# Exploring a nanobody interface with a bacterial STAS domain

The target is a STAS domain-containing protein from bacteria.

Target sequence: MTRSASNPLQLPKELTYRQGRDCLLRLRPLVTGHADAQVVLDASAVKVFDSAALAVLLACRRAAQEVGKQLIVEGLPKGLQSMAVLYGVDGLLMPAPVPDAAATAQQG

Starting nanobody, numbered sequentially rather than by an antibody scheme: QLQLVESGGGLVQAGGSLRLSCTASGSASDMGWFRQGPGKEREFVAYILSRNGRTYYADSVKGRFTISRDNAKNTLYLQMNSLKSEDTAVYYCAAYDSDDTNSLVWGKGTRVTVSS

Predicted structure:
């Protein structure tokens, strides 16, 4: 049995197609086995990325959803946020209705 | 530069026990065990977070395997009890470098064979 304390799961500095499989191999079971109903991924260390980063995040979100948990991604770097918007997945990867309605105004 | 060396693998009969060790040379943060059975993809076994010691286990090993870590010796352990033939695999230690979390670093693996 795990403790009920919350603890963010760290994403690596490089998250490209080269790291995606290993990253997901680690993260998916940690997300599904997390004690808390909300699982926080900390993306603040991510500096080098491509679309594989989005794929990893979406797979983690799906894994959380499959076990009735909510995935929360924190510290998403600006470039990765922009990529999420470009691919139309920003609504899936960012927390529920963002208080920063101004951030979504960049779409208009 | 983080390096990981596993030991403790071997041949054991079903129902038996085995203890794996992984010694890190370098600064390791979170650590875990993965395995690759014959003809299978590498899969998660157990993981331990460095910050609070929280542990995670694959459903197939819960209640039988125990992960632990000795931070002073920079060594990760996996106690495997009630072994089954499906536990036959090469077991890999994996860790992130505390100084630079670029990628998950892997050991070379240690073979565990469970005979029935």
């Amino acid at each position: 049995m795990t403790r009920s304390a919350s603890n963010p799961l760290q994403l690596p500095k490089e998250l490209t197609y080269r790291q995606g499989r290993d990253c997901l191999l680690r993260l998916r079971p940690l997300v599904t086995g997390h004690a808390d109903a909300q699982v926080v991924l900390d993306a603040s260390a991510v500096k080098v990325f491509d679309s594989a980063a989005l794929a990893v995040l979406l797979a983690c979100r799906r894994a959380a959803q499959e076990v009735g948990k909510q995935l929360i991604v924190e510290g998403l770097p600006k470039g990765l946020q922009s990529m999420a918007v470009l691919y139309g997945v920003d609504g899936l990867l960012m927390p529920a209705p963002v208080p920063d309605a101004a951030a979504t105004a960049q779409q208009g | 530069q983080l390096q990981l060396v596993e030991s403790g693998g071997g041949l054991v009969q079903a129902g038996g026990s085995l203890r794996l060790s992984c010694t890190a040379s370098g600064s390791a943060s979170d650590m875990g065990w993965f395995r690759q059975g014959p003809g299978k993809e590498r899969e998660f076994v157990a993981y331990i977070l460095s910050r609070n010691g929280r542990t995670y286990y694959a459903d197939s090993v819960k209640g039988r395997f125990t992960i632990s870590r000795d931070n002073a010796k920079n060594t990760l352990y996996l106690q495997m009890n009630s072994l089954k033939s499906e536990d036959t695999a090469v077991y890999y230690c994996a860790a992130y470098d505390s100084d630079d979390t670029n990628s998950l670093v892997w050991g070379k693996g240690t073979r565990v064979t469970v005979s029935s």

All structures here are predictions, and the binding outcomes are computed from their interfaces rather than measured.

## In and around CDR2

What happens with a swap of Y to D at position 47, at the start of the binder's second recognition loop, CDR2? Predicted binding is much weaker. Y47 rests against R26 and L30 on a target helix, whereas the aspartate variant has no reliable bound arrangement. An acid might seem a good partner for arginine, but this short side chain probably cannot replace the ring's cover over the leucine.

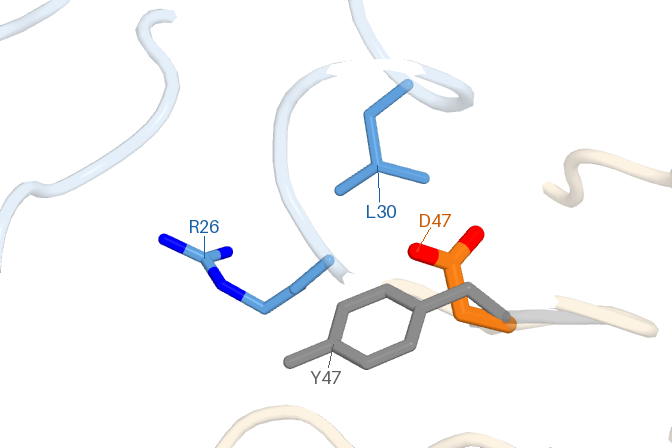
Y to D at position 47, overlaid on the earlier pose, with the old side chain gray, the new one orange and target R26 and L30 blue. Only one of the repeated predictions is pictured each time, with dashes for its possible hydrogen bonds; the description keeps to bonds found in a majority of the models.

How does CDR2 respond to N to E at position 52 together with T to S at position 55? Predicted affinity decreases sharply. Binder N52 only grazes target N7, and binder T55 has no lasting partner, so the old contacts explain little. The variant cannot be placed with confidence, and either the added charge or the lost threonine methyl could be responsible.

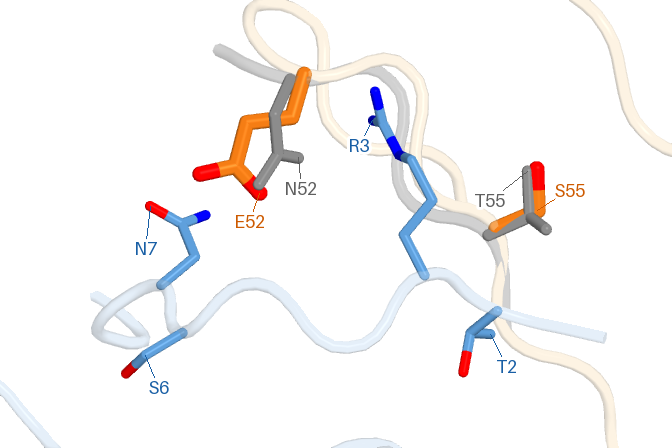
N to E at position 52 and T to S at position 55, overlaid on the earlier pose near target S6 and N7.

## Along CDR3

What about N to F at position 102, in the binder's third recognition loop, CDR3? The modelled interaction gets far weaker. N102 lightly brushes target P12, K13 and E14, and with phenylalanine the binding geometry becomes uncertain. A bulky, nonpolar ring may be a poor match for this charged loop and its backbone.

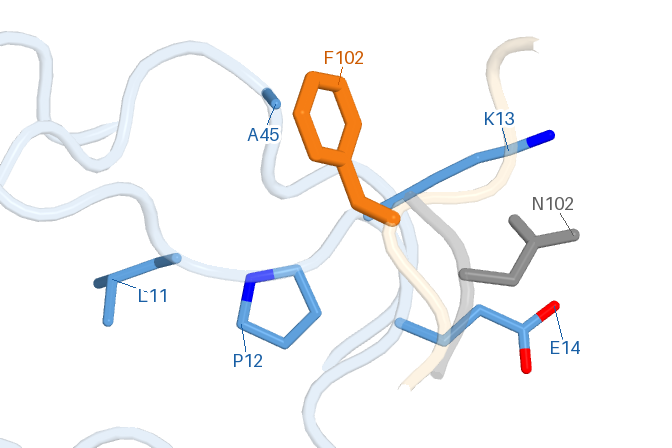
N to F at position 102, superimposed on the earlier pose beside target P12, K13 and E14.

Further along CDR3, what comes of S to Y at position 103 plus L to A at position 104? The pair is predicted to destabilize the complex greatly. Binder S103 skims target Q19, while binder L104 lies against target R26. Alanine would offer that arginine less surface, and tyrosine might crowd the helix, but no dependable pose emerges and neither swap can be singled out.

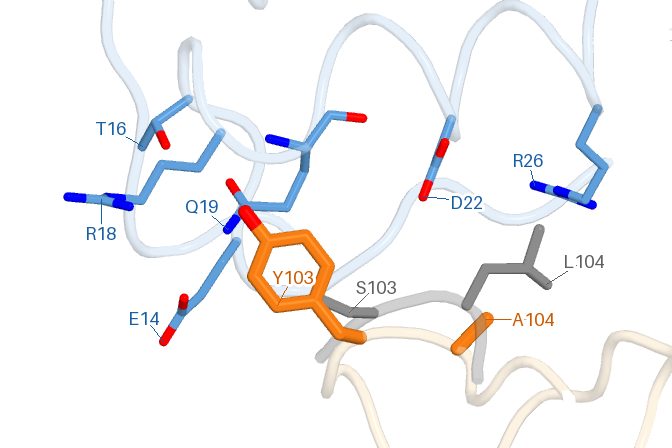
S to Y at position 103 and L to A at position 104, overlaid on the earlier pose near target Q19, D22 and R26.

How does the binder fare with Y to K at position 96 and S to Q at position 103, on opposite sides of CDR3? Predicted binding is far weaker, with no trustworthy placement on the target. Binder Y96 packs against target P12 and R26 and hydrogen-bonds to the latter. Lysine would put a positive charge near that arginine, a plausible penalty, though the longer side chain at 103 may also contribute.

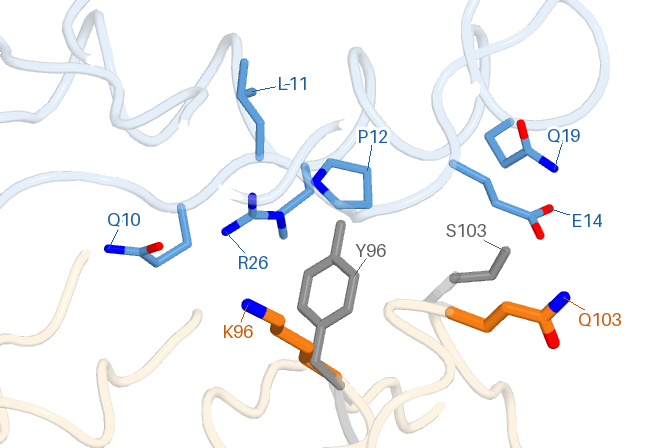
Y to K at position 96 and S to Q at position 103, set on the earlier pose near target P12, Q19 and R26.

What does T to P at position 101 do in the middle of CDR3? It is predicted to diminish binding severely. The backbone of binder T101 hydrogen-bonds to the backbone of target K13, while the proline variant finds no convincing fit. Proline lacks an amide hydrogen and restricts how the chain bends, and either property could upset that pairing.

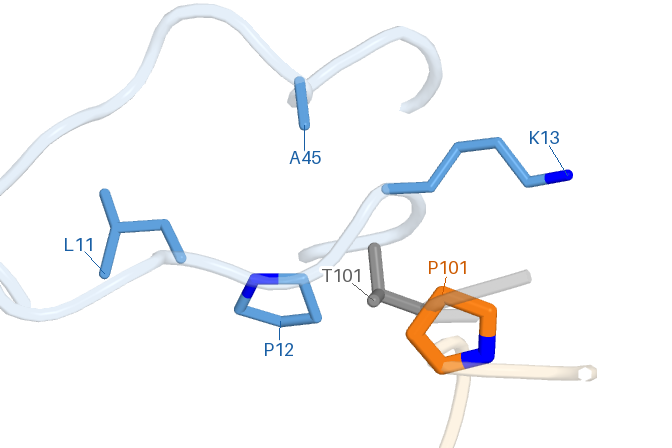
T to P at position 101, with target L11, P12, K13 and A45.

And G to E at position 53 in CDR2, combined with S to L at position 103 in CDR3? Predicted affinity decreases steeply. Binder G53 makes no persistent contact and binder S103 hardly reaches target Q19, yet the variant's docking becomes unclear. The contacts do not account for this, although lost glycine flexibility or crowding at 103 might.

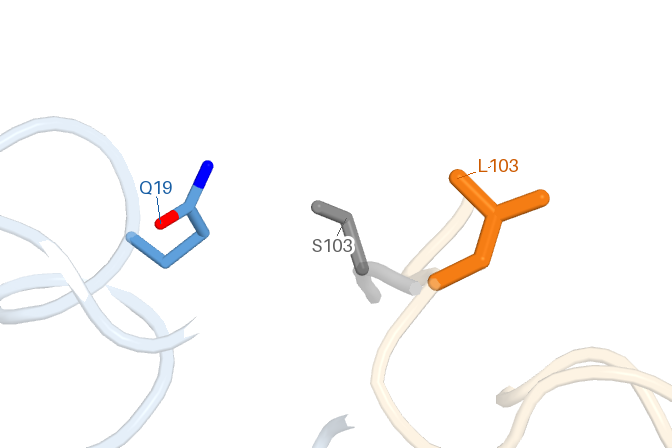
S to L at position 103, overlaid on the earlier pose beside target Q19.

What follows from N to D at position 102, which keeps the side chain's shape but adds a charge? The modelled interaction gets much weaker. Asparagine's light contact with target P12, K13 and E14 gives way to an unresolved pose. Aspartate may repel target E14, and like phenylalanine it lacks asparagine's side-chain hydrogen-bond donor. The starting nanobody remains the best design so far.

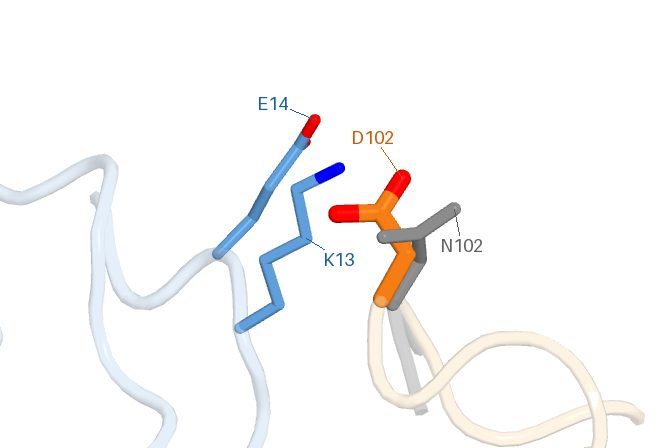
N to D at position 102, superimposed on the earlier pose near target K13 and E14.

## Facing the target's helix and N-terminal loop

What is the effect of D to E at position 30, in the binder's first loop, CDR1, along with N to Y at position 52? Predicted binding is stronger, and this becomes the best design so far. Binder D30 scarcely reaches target R26, but E30, one carbon longer, forms a salt bridge with it. Binder Y52 has no steady partner, where asparagine grazed target N7.

The binder also shifts: its F34 and Y47 leave target R26, and its F44 leaves target L30. The salt bridge is an attractive explanation, but this trial cannot separate the two swaps.

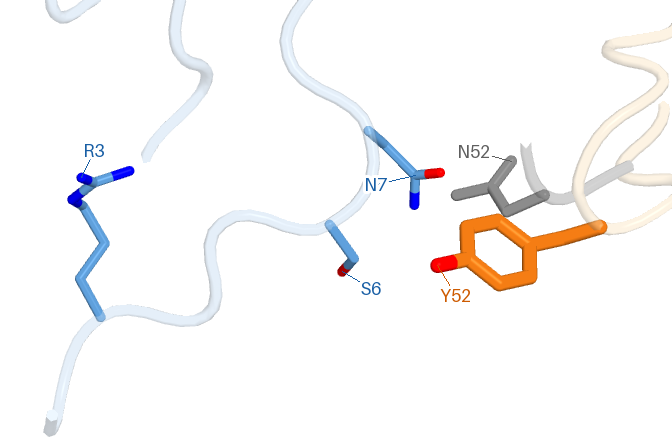
N to Y at position 52, near target R3, S6 and N7.

On this new background, what do Y to R at position 47 and Y to E at position 56 bring? They are predicted to destabilize the complex substantially. These tyrosines flank CDR2 and both lie on target L30, with Y56 also covering target G33. Their charged replacements yield no reliable pose, suggesting that this nonpolar patch prefers rings.

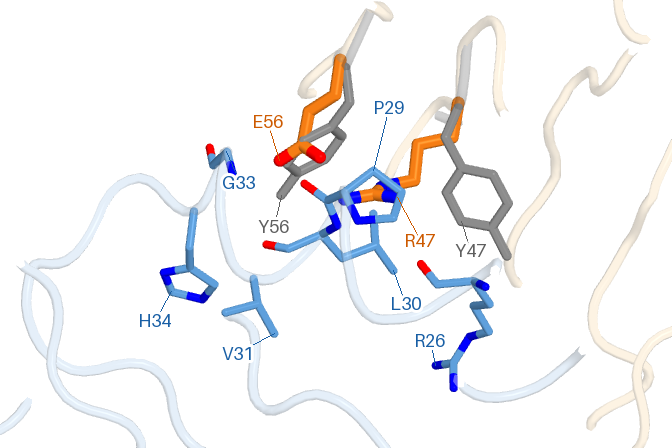
Y to R at position 47 and Y to E at position 56, overlaid on the earlier pose near target R26, L30 and G33.

## The loops at the rim

Does D to Y at position 100 in CDR3 make a difference? Predicted affinity increases, and the swap is carried forward. Neither residue holds a steady contact with the target, so the contacts offer no explanation. Removing a charge from this acidic loop could influence its shape.

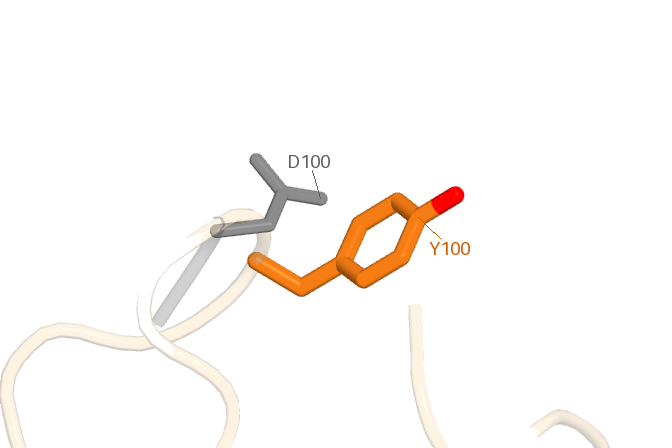
D to Y at position 100, with the old binder laid onto the new pose and no target residue close enough to show.

Back in CDR2, how does Y to D at position 52 turn out? Predicted binding is weaker, so tyrosine stays. Binder Y52 has no consistent partner here, and aspartate adds only a glancing touch on target N7. These contacts say little, though a cost for negative charge would also fit the earlier trial containing glutamate at this position.

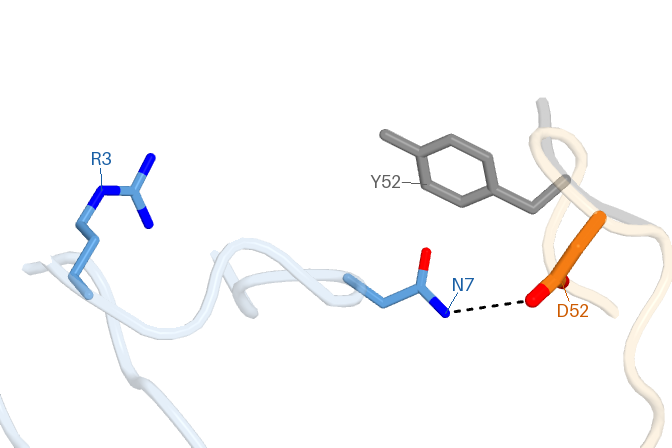
Y to D at position 52, beside target R3 and N7.

What happens when S to D at position 29 in CDR1 accompanies S to P at position 98 in CDR3? The pair is predicted to boost binding, and both join the best design so far. Binder S98 only brushed target K13, whereas P98 sits against target Q10. Position 29 has no lasting contact before or after.

Elsewhere, binder Y52 now packs against target P8 and hydrogen-bonds to its backbone, and binder N102 gains a hydrogen bond to the backbone of target K13. Proline may hold CDR3 in a suitable shape, although the swap at 29 could share the credit.

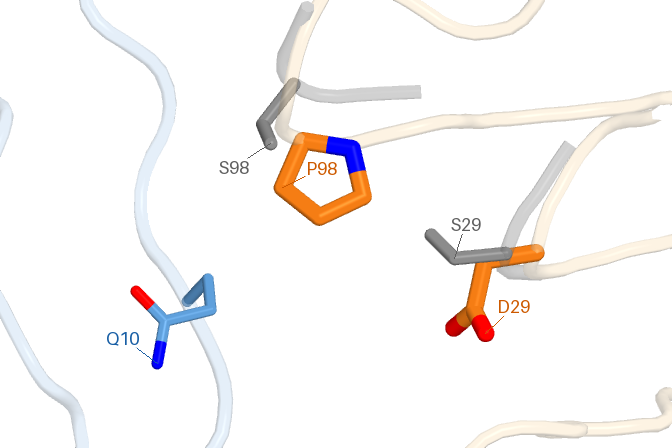
S to P at position 98 and S to D at position 29, with target Q10.

## Around target R26

What if E to D at position 30 restores the original CDR1 residue there? Predicted affinity decreases greatly. The salt bridge to target R26 dwindles to a faint touch. Binder N102 also loses its hydrogen bonds to the backbone of target K13 and E14, and binder S103 leaves target D22. New packing by binder Y47, L49 and Y96 does not compensate. Since this lone swap preserves charge, glutamate's extra reach appears to be what matters.

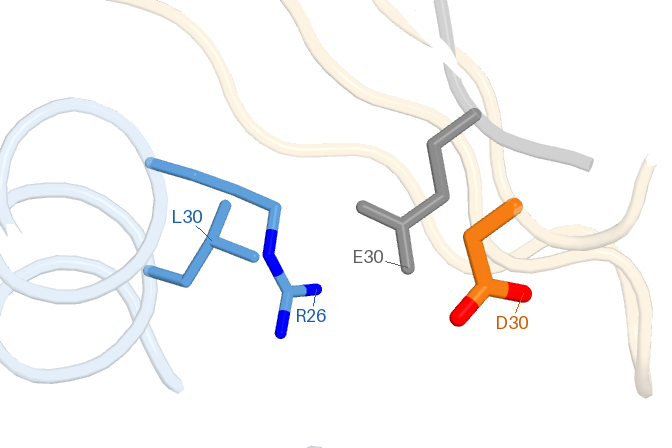
E to D at position 30, with target R26 and L30.

How do R to N at position 54 in CDR2 and L to W at position 104 in CDR3 play out? The modelled interaction gets far weaker, and the binder's placement becomes uncertain. Binder R54 just skims target N7 and A35, while binder L104 nestles against target D22 and R26. Given the earlier alanine variant, that space may suit a medium-sized side chain, but both trials include another swap.

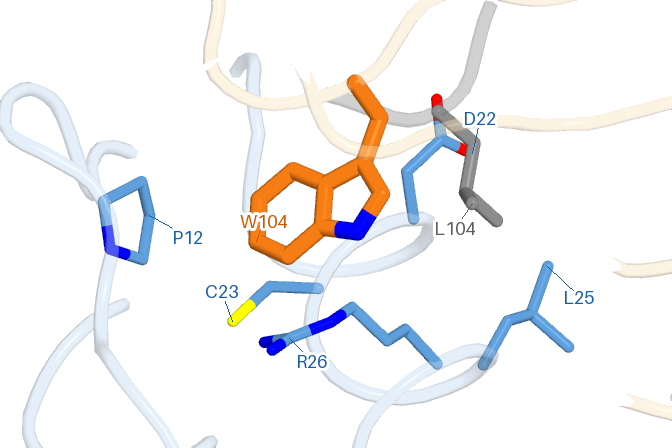
L to W at position 104, among target P12, D22, C23, L25 and R26.

What results from Y to N at position 52 paired with P to Y at position 98? Together they are predicted to diminish binding. Binder Y98 keeps the contact with target Q10, reaches target P12 and hydrogen-bonds to target R26, and other binder residues gain packing too. However, binder N52 gives up tyrosine's hold on target N7 and P8, and binder S103 leaves target D22. Those losses, or the loss of proline's rigidity, may outweigh the added contacts.

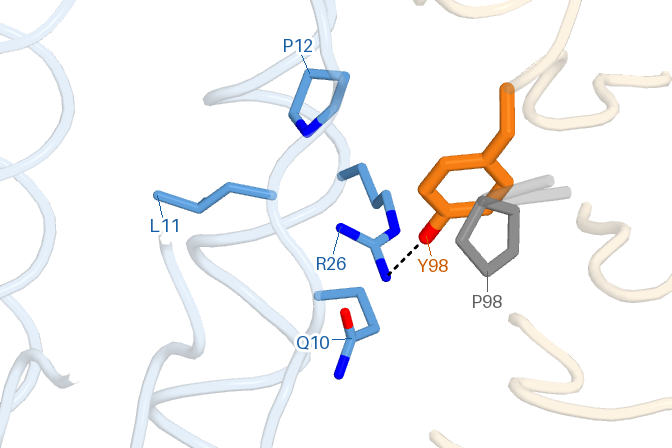
P to Y at position 98, with target Q10, L11, P12 and R26.

What does a change of ring, Y to H at position 96, do to CDR3's fit? Predicted binding is weaker. Histidine still lies against target R26, but binder N102 loses its hydrogen bonds to the backbone of target K13 and E14, along with its packing against E14. Binder T101 and S103 pick up contacts with target E14 and C23, respectively. The larger tyrosine may help position the rest of the loop.

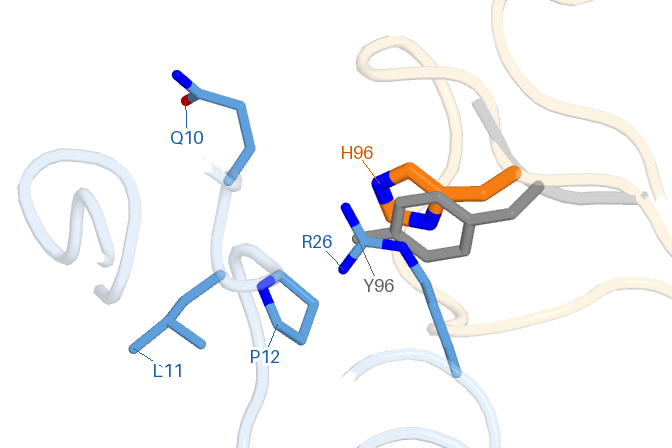
Y to H at position 96, near target Q10, L11, P12 and R26.

## The interface as a whole

The best design overall carries S to D at position 29, D to E at position 30, N to Y at position 52, S to P at position 98 and D to Y at position 100. Its predicted binding is much stronger than the starting nanobody's, and its interface is modelled with confidence.

Final sequence: QLQLVESGGGLVQAGGSLRLSCTASGSADEMGWFRQGPGKEREFVAYILSRYGRTYYADSVKGRFTISRDNAKNTLYLQMNSLKSEDTAVYYCAAYDPDYTNSLVWGKGTRVTVSS

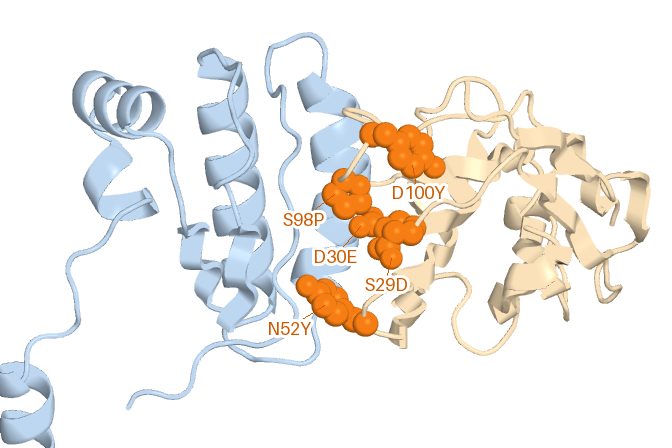
The whole final complex, with the target pale blue, the binder pale orange and side chains that differ from the start as orange spheres.

At target R26, the predictions favor an acid long enough to form a salt bridge, meaning glutamate at binder position 30, with binder Y96 and L104 packed against the same arginine. Aromatic binder residues cover much of the remaining helix: F34 meets target L25, F44 meets target P29, and Y47 and Y56 meet target L30. Binder W106 lies against target L25 and hydrogen-bonds to target D22. Positions 34, 44 and 106 are never varied, so their roles rest on contacts alone.

Along the target's N-terminal loop, the predictions favor side chains that can hydrogen-bond to the backbone, with binder Y52 at target P8 and binder N102 at target K13 and E14. Binder P98 adds packing against target Q10, though its benefit is seen only alongside binder D29. Tyrosine is favored at binder position 100 despite having no steady contact.

Single swaps argue against aspartate at binder positions 30, 47, 52 and 102, histidine at 96, proline at 101 and phenylalanine at 102. Paired swaps suggest, less firmly, that predicted binding is best served by keeping position 103 small, position 104 a medium-sized hydrophobe, and the residues over target L30 uncharged.